Interviewer: How does a binder grip a surface where small hydrophobic side chains lie among charged ones? That is the problem at this site on an isoprenyl transferase from Actinomycetes.

The target: MIPSVPTVPEERAPGPRPGPDAGPPRIPGGRLPGHVAVVLDGNGRWASGRGLPRTEGHRAGAKAVLDTVEGALQLGLRHLSLFAFSTENWRRDPAEVGEVLRLINGFATDHGDWLHGRGVRVTWSGGRGRMGARLLGDLDELQTRTAANTALEMTVWLDYGARDELWRAARELARQSAEGRLDPADIDAPTFARQLYRPDLPDVDLFIRTSGEQRLSNFLLWQSAYAELLFTETLWPDFGRHDLWAAAVAYSRRERRFGGH

The starting nanobody: QVQLAESGGGLVQPGGSLRLSCSASGGWNTITIMGWYRQAPGKQRELVASIEMLLRGDTNYADSVKGRFTISRDNVEKRVYLEMNNLKPEDTAVYYCNADYLLVDYWGQGTQVTVSS

Backbone model:
């Protein structure tokens, strides 16, 4: 007989509805996206729809990151980029900005051991000038600790704006030319791309945005020039491994169309 | 689990029109392809039309129905439709809704379409 300890109500929310296959779909390796980029949108809407503070939406969104990373590992993805904090996010209410940054910091310290143990190489990219020393120190420590990991590279984009990245690249090329180290006639796409934050990352193959907005919002513009775009109505806290897997299945079945004609 | 229900079949004269509807419960935002298949008496089930659900919404049609049938979706009502125009006797079949969810096929119960004078 089951004990009378506080039991969860008998009706079950959307949790354990196992599908016909509890593991990832079998996608041939050549058909997987090599680099998946995600704009994590909808935390606020998720919270307000539940009568909760926006900070609870951000907390739920952090948990969705863990499930998404697990899904990426199980699927065998190589690169995952997460848009965690944009240059435009500084315009939000300062209390909310502070809470988001504290949650990012706490995620790194609270889940770093799990990420490292799963073989995730964690890197971060973006502006350093406005980020606090403690946050940068904790992110740099995690990046260093995970540097040899090979199961998945997860890049966290912080204080990042693609337009800023692009005009900073242009400024650097102009400086090199003015110093006589570069002939402007020799500038081409590879030369330009080497000036971006992460020239080592492959271009984005699959760009996912949650919460129904159908725009790039200044994330990885150069890198996504040929990406497949997936805009889902799912709010980020409700996004998980099954959503990632469905996106990868859709990507694997696409008929490519090149930009000519 | 994905569950599919068809409606809209019936008896129609040659040249007439019908609209089939398929509702999906469970998994709408993670279904990758939805489509319609048909099976005439004594024949194999064959693809009629399909629509990609997550990326560009590309459609595909059997040659025998191009220009006469149109597949579409309604994300608000969570339905896929097959508009069938200029129906011919050879279109007579049971029509089945299909959904691909994580590379597993799910099927409706089917709805009969009969085209006869």
């Amino acid at each position: 007989m089951i004990p009378s300890v506080p039991t969860v109500p008998e009706e079950r929310a959307p949790g354990p509805r196992p599908g016909p296959d509890a593991g990832p779909p079998r996608i041939p390796g050549g058909r997987l996206p090599g680099h998946v980029a995600v704009v994590l949108d909808g935390n606020g809407r998720w919270a307000s729809g539940r009568g909760l503070p926006r900070t609870e939406g951000h907390r739920a969104g952090a948990k969705a990151v863990l499930d998404t990373v697990e899904g990426a590992l199980q699927l065998g993805l190589r690169h995952l980029s997460l848009f965690a904090f944009s240059t435009e996010n500084w315009r939000r209410d300062p209390a909310e900005v502070g809470e988001v940054l504290r949650l990012i910091n706490g995620f790194a310290t609270d889940h770093g051991d799990w990420l490292h143990g799963r073989g995730v190489r964690v890197t971060w990219s973006g502006g350093r000038g406005r980020m606090g020393a403690r946050l940068l120190g904790d992110l740099d420590e995690l990046q260093t600790r995970t540097a040899a990991n090979t199961a998945l590279e997860m890049t966290v984009w912080l204080d990042y704006g693609a337009r800023d990245e692009l005009w900073r690249a242009a400024r650097e090329l102009a400086r090199q030319s003015a110093e006589g180290r570069l002939d402007p006639a020799d500038i081409d796409a590879p030369t330009f791309a080497r000036q971006l934050y992460r020239p080592d990352l492959p271009d984005v193959d699959l760009f996912i945005r949650t919460s129904g907005e159908q725009r790039l919002s200044n994330f990885l513009l150069w890198q996504s020039a040929y990406a497949e775009l997936l805009f889902t109505e799912t709010l980020w806290p409700d996004f998980g491994r099954h959503d990632l897997w469905a996106a990868a299945v859709a990507y694997s079945r696409r008929e490519r169309r090149f930009g000519g004609h | 689990q994905v569950q599919l229900a068809e409606s809209g079949g019936g008896l129609v004269q040659p040249g007439g029109s019908l609209r089939l509807s398929c509702s999906a419960s469970g998994g709408w935002n993670t279904i990758t392809i939805m489509g319609w298949y048909r099976q005439a008496p004594g024949k194999q089930r064959e693809l009629v039309a399909s629509i990609e659900m997550l990326l560009r919404g590309d459609t595909n049609y059997a040659d025998s129905v191009k220009g006469r049938f149109t597949i579409s979706r309604d994300n608000v009502e969570k339905r896929v439709y097959l508009e069938m125009n200029n129906l011919k006797p050879e279109d007579t079949a049971v029509y089945y809704c299909n959904a691909d969810y994580l590379l597993v096929d799910y099927w409706g119960q089917g709805t009969q379409v009969t085209v006869s004078s």

Designer: It has to cover the nonpolar patches while leaving nearby charges a partner or access to water. Every structure here, and every gain, loss or tie, is a computed estimate rather than a measurement. Numbering runs sequentially along each chain, not by an antibody scheme.

Interviewer: The first round makes two swaps in the binder's CDR1, T30S and T32L. What do the threonines touch?

Designer: T30 rests on the target's D243 and A246, and T32 on its A246 and V249, all helical residues. Predicted affinity is far lower, and no reliable pose emerges. Leucine may be too bulky there, but the swaps can't be separated.

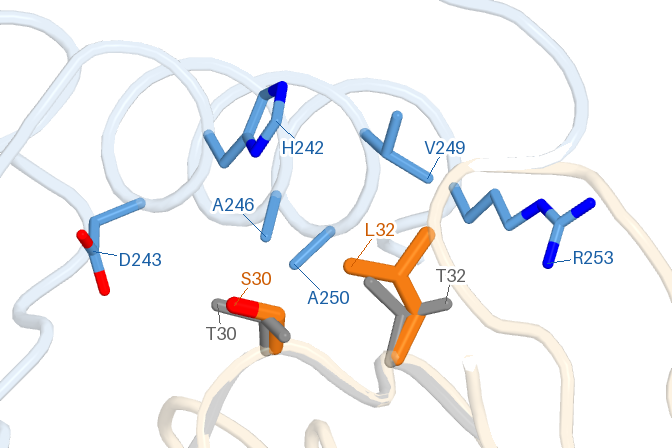
T30S and T32L overlaid on the earlier pose near target D243, A246 and V249, with old side chains gray, new ones orange and target residues blue. Each close-up shows one of several predicted models, with close polar atoms joined by dashes; the text follows the consensus of the predictions, so the two can differ.

Interviewer: What about T32I with L55I?

Designer: L55, in CDR2, lies against the target's L230 and A250. The pair is computed to be strongly unfavorable, again without a trustworthy pose. Isoleucine is longer than threonine and branches earlier than leucine, so either could fit poorly.

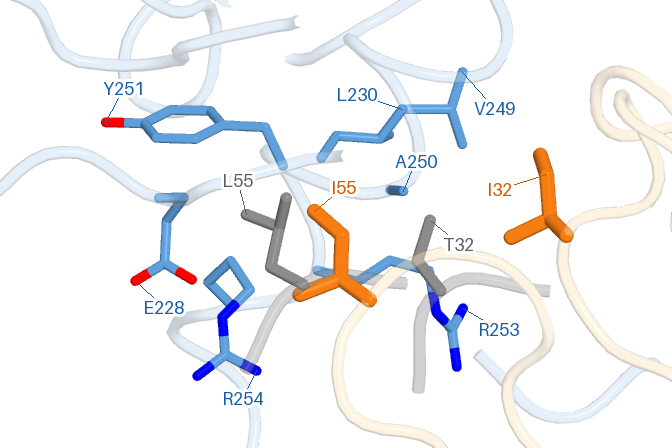
T32I and L55I beside target L230, V249 and A250.

Interviewer: And T32A with Y106Q?

Designer: T32 covers target A246 and V249, while Y106, in CDR3, has no lasting contact. Predicted affinity is lower. The alanine meets target V249 and A250 but leaves A246, and Q106 stays unengaged. Threonine may fill that space better. We keep the starting design.

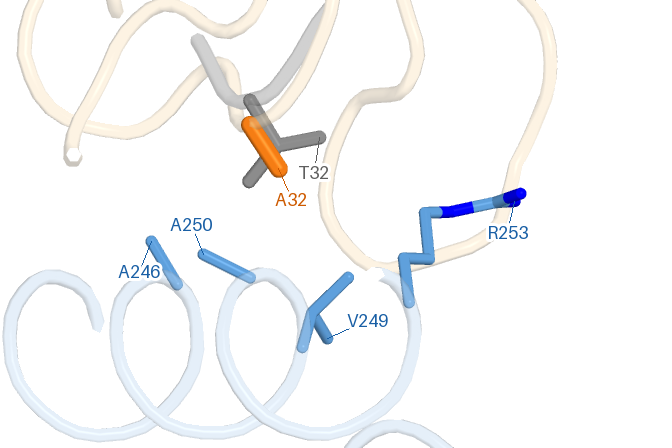
T32A near target A246, V249 and A250.

Interviewer: Next come T30L, L55F and L103G.

Designer: T30 touches target D243 and A246, L55 touches L230 and A250, and CDR3's L103 sits on P25 and V249. The combination is computed to be unfavorable. In a shifted pose, L30 adds target H242, and F55 spreads across L206, E228, L229, L230, A250, Y251 and R254. But G103 hardly reaches the target, and although new salt bridges form, binder N29 loses its hydrogen bond to target T234 and binder R56 its bridge to E228. Those losses may outweigh the ring's reach.

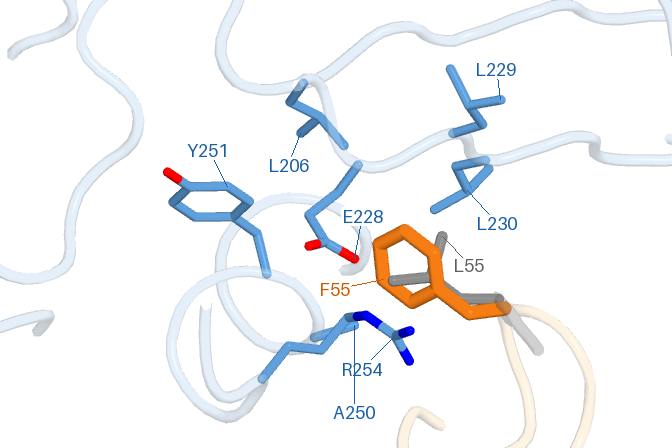
L55F among target L206, L230, Y251 and R254, with the old binder overlaid on the new pose.

Interviewer: How do Y101V and L102I fare in CDR3?

Designer: Y101 grazes the target's H242, and L102 lies on its W245 and A246. Predicted affinity is much lower, with no dependable pose to explain why. Both newcomers branch close to the backbone, which might distort the loop.

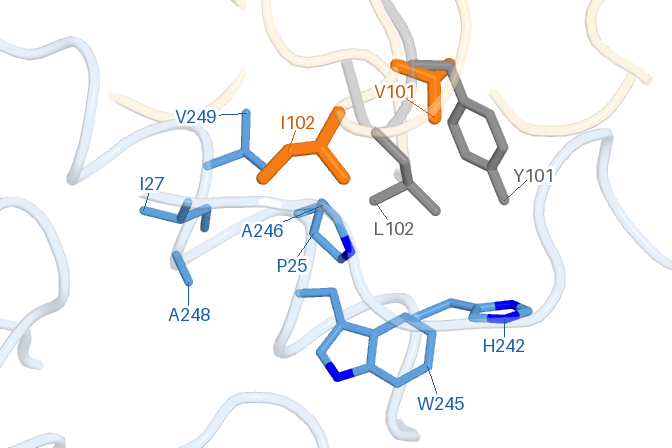
Y101V and L102I overlaid on the earlier pose near target H242, W245 and A246.

Interviewer: Now L54M, L55F and R56N, all in CDR2?

Designer: L54 contacts target L230, A246 and A250, L55 shares L230 and A250, and R56 pairs with E228. This round is computed to be favorable and becomes the best design so far. The pose moves, M54 keeps the same partners, and F55 again spans the patch from L206 to R254. N56 gives up the salt bridge, while binder E52 gains one with target R254. The broad ring, joining strand and helix residues, plausibly helps, though no swap is isolated.

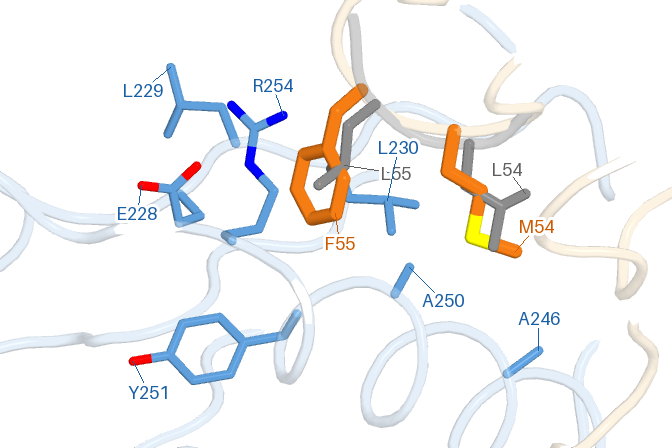
L54M and L55F against target L230, A246, A250 and Y251, with the old binder overlaid on the new pose.

Interviewer: From there, T32L and D100E?

Designer: T32 now touches target A246, V249 and A250 and hydrogen-bonds to R253, which also forms a salt bridge with CDR3's D100. Predicted affinity is lower. E100 keeps the bridge and L32 the packing, but leucine has no hydroxyl for the hydrogen bond. The binder shifts, its I33 leaving target R253, its E52 leaving R254 and its L103 leaving P25. Longer side chains may be nudging it aside.

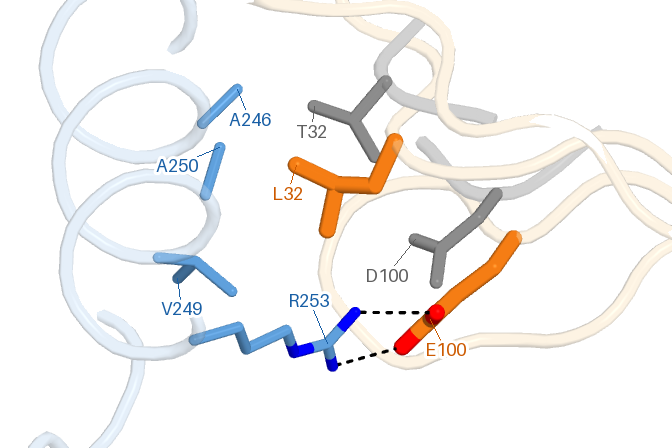
T32L and D100E near target V249 and R253.

Interviewer: Suppose T32L comes with Y106V instead.

Designer: T32 has those same partners, and Y106 now leans on the target's R17. The result is computed to be highly unfavorable. L32 packs without the hydrogen bond, V106 finds no stable partner, and binder I33 and E52 again lose their contacts. Giving up both the hydroxyl and the ring may compound the cost.

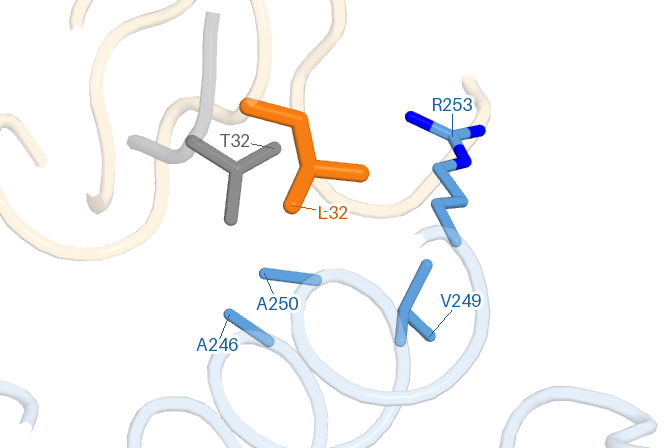
T32L beside target A246, V249, A250 and R253.

Interviewer: What happens with N29S and T30S?

Designer: In CDR1, N29 hydrogen-bonds to target T234, and T30 rests on D243 and A246. Predicted affinity is higher, so both swaps carry forward. Both serines hydrogen-bond to target D243, and S30 also touches H242 and bonds to its backbone. Small hydroxyls seem to suit that carboxylate, enough to offset binder E52 and Y106 losing their contacts as the pose adjusts. T30S also appeared in the first round, so its context evidently matters.

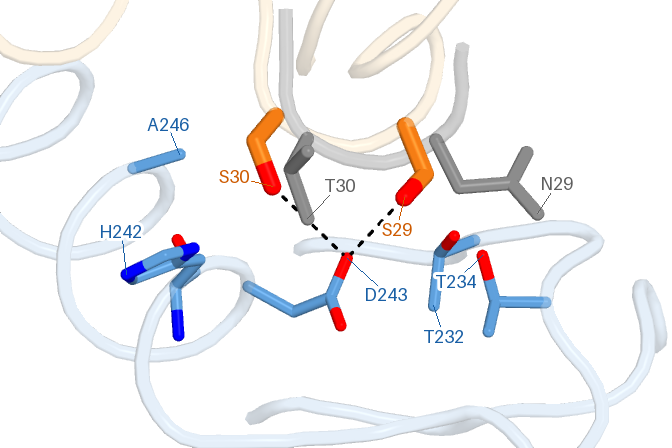
N29S and T30S near target T234, H242 and D243.

Interviewer: Then T32L, I33V and Y101R?

Designer: T32 packs against target A246 and V249 and bonds to R253, I33 lies along R253, and Y101 now hydrogen-bonds to H242. The set is computed to be unfavorable. R101 preserves its bond, but L32 offers only packing, V33 scarcely reaches R253, and binder S30 loses both hydrogen bonds in the altered pose. CDR1 probably sits less well.

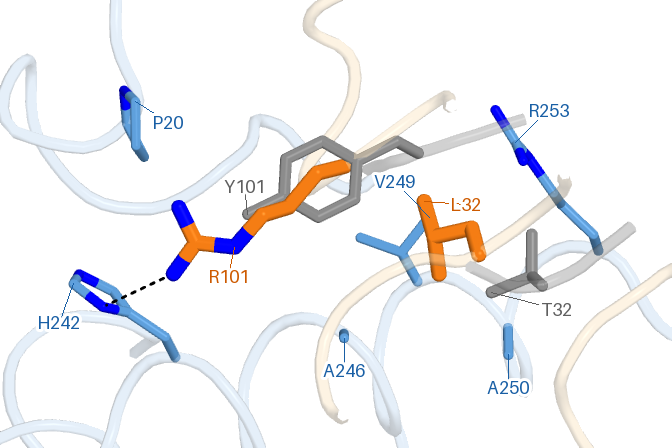
T32L and Y101R near target H242, A246 and R253.

Interviewer: And T32L, D100E and L103G together?

Designer: T32 and D100 both hold target R253, and L103 covers P25 and V249. Predicted affinity is about unchanged, so the best design so far stays. E100 retains the bridge, L32 packs on the helix, and G103 loses touch. Binder I33 leaves R253, while binder W107 reaches target R12. These contacts don't readily explain the tie.

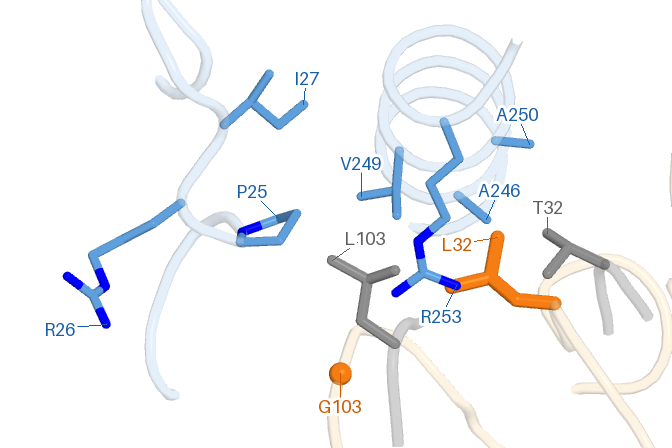
T32L and L103G near target P25, V249 and R253.

Interviewer: What of Y101W and D105I in CDR3?

Designer: Y101 hydrogen-bonds to the target's H242, and D105 only brushes its V5. The pair is computed to be favorable, and both are kept. W101 packs between target P18 and H242, and with the pose shifted, binder V104 also meets P18, though binder S30 loses its bond to the H242 backbone. Proline and histidine rings make good partners for an indole, the likelier contributor. I105 has no persistent contact, but removing a charge could matter too.

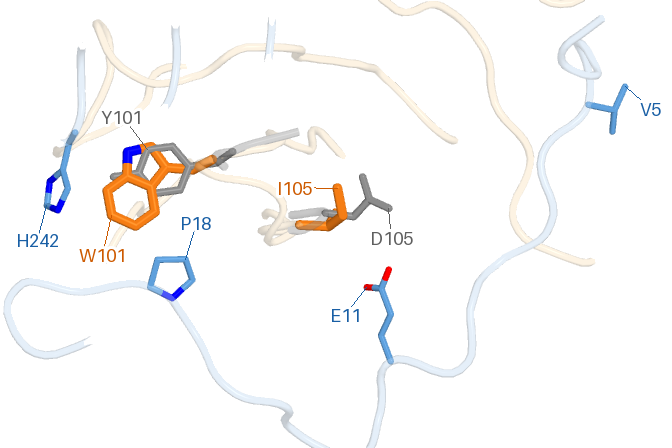
Y101W and D105I with target V5, P18 and H242.

Interviewer: How about I33Q with F55L?

Designer: I33 lies along target R253, and F55 fills the broad patch around L230 and Y251. Predicted affinity is far lower. L55 reaches only target L230, A250 and R254, Q33 barely meets R253, and binder W101 slips off P18. That fits a need for the ring, though I33Q may share the blame.

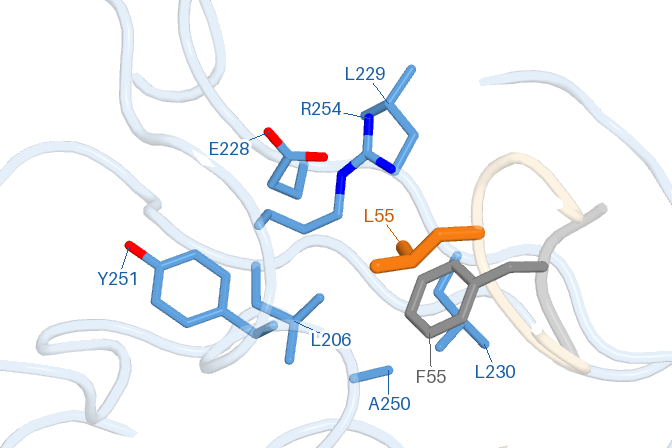
F55L among target L206, L230, A250, Y251 and R254.

Interviewer: And N56D with D100Q?

Designer: N56 just skims the target's R254, and D100 pairs with its R253. This is computed to be very unfavorable, and no credible pose results. Neutral glutamine cannot form the salt bridge, and D56 might be repelled by target E228, but both reasons are conjecture.

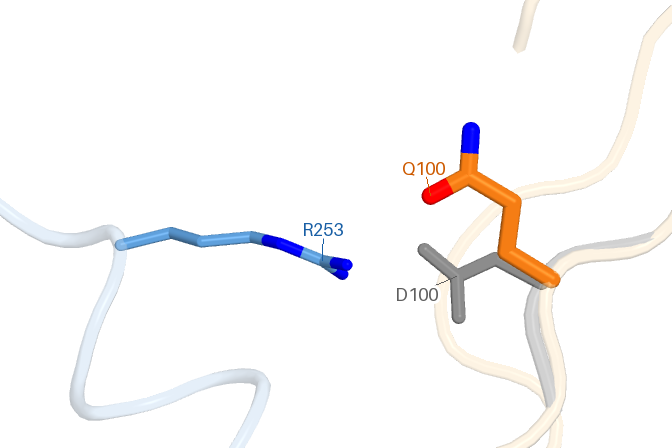
D100Q overlaid on the earlier pose beside target R253.

Interviewer: Which design comes out best overall?

Designer: The one carrying N29S, T30S, L54M, L55F, R56N, Y101W and D105I. Its predicted affinity is far higher than the start's, and its interface is modelled with confidence.

Its sequence: QVQLAESGGGLVQPGGSLRLSCSASGGWSSITIMGWYRQAPGKQRELVASIEMMFNGDTNYADSVKGRFTISRDNVEKRVYLEMNNLKPEDTAVYYCNADWLLVIYWGQGTQVTVSS

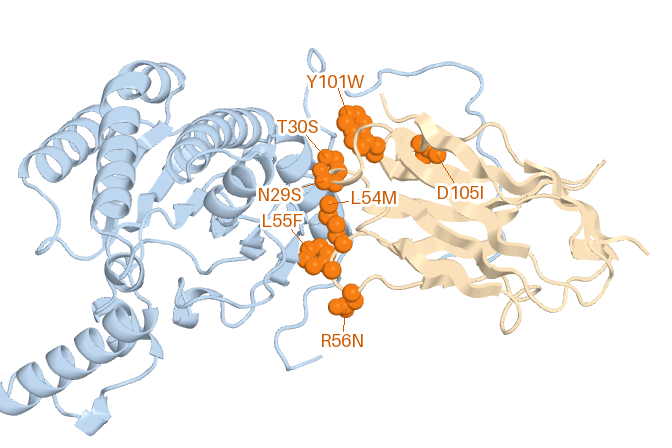
The final complex, with the target pale blue, the binder pale orange and side chains that differ from the start as orange spheres.

Interviewer: So what does this target want from a binder?

Designer: The predictions favor hydrophobic coverage edged with short polar side chains. That means phenylalanine at binder 55, beside M54, over target L230 and A250, and tryptophan at binder 101 between target P18 and H242. Binder L102 and L103 cover the target's W245 and V249. Serines at binder 29 and 30 suit target D243, while target R253 is held by binder T32's hydroxyl, I33's nonpolar side chain and an acid at 100.

They argue against replacing binder T32, since no round that does so improves, and against shrinking F55, trimming I33, neutralizing D100 or putting valine and isoleucine at 101 and 102. Every swap comes with others, so these preferences are inferred from combinations.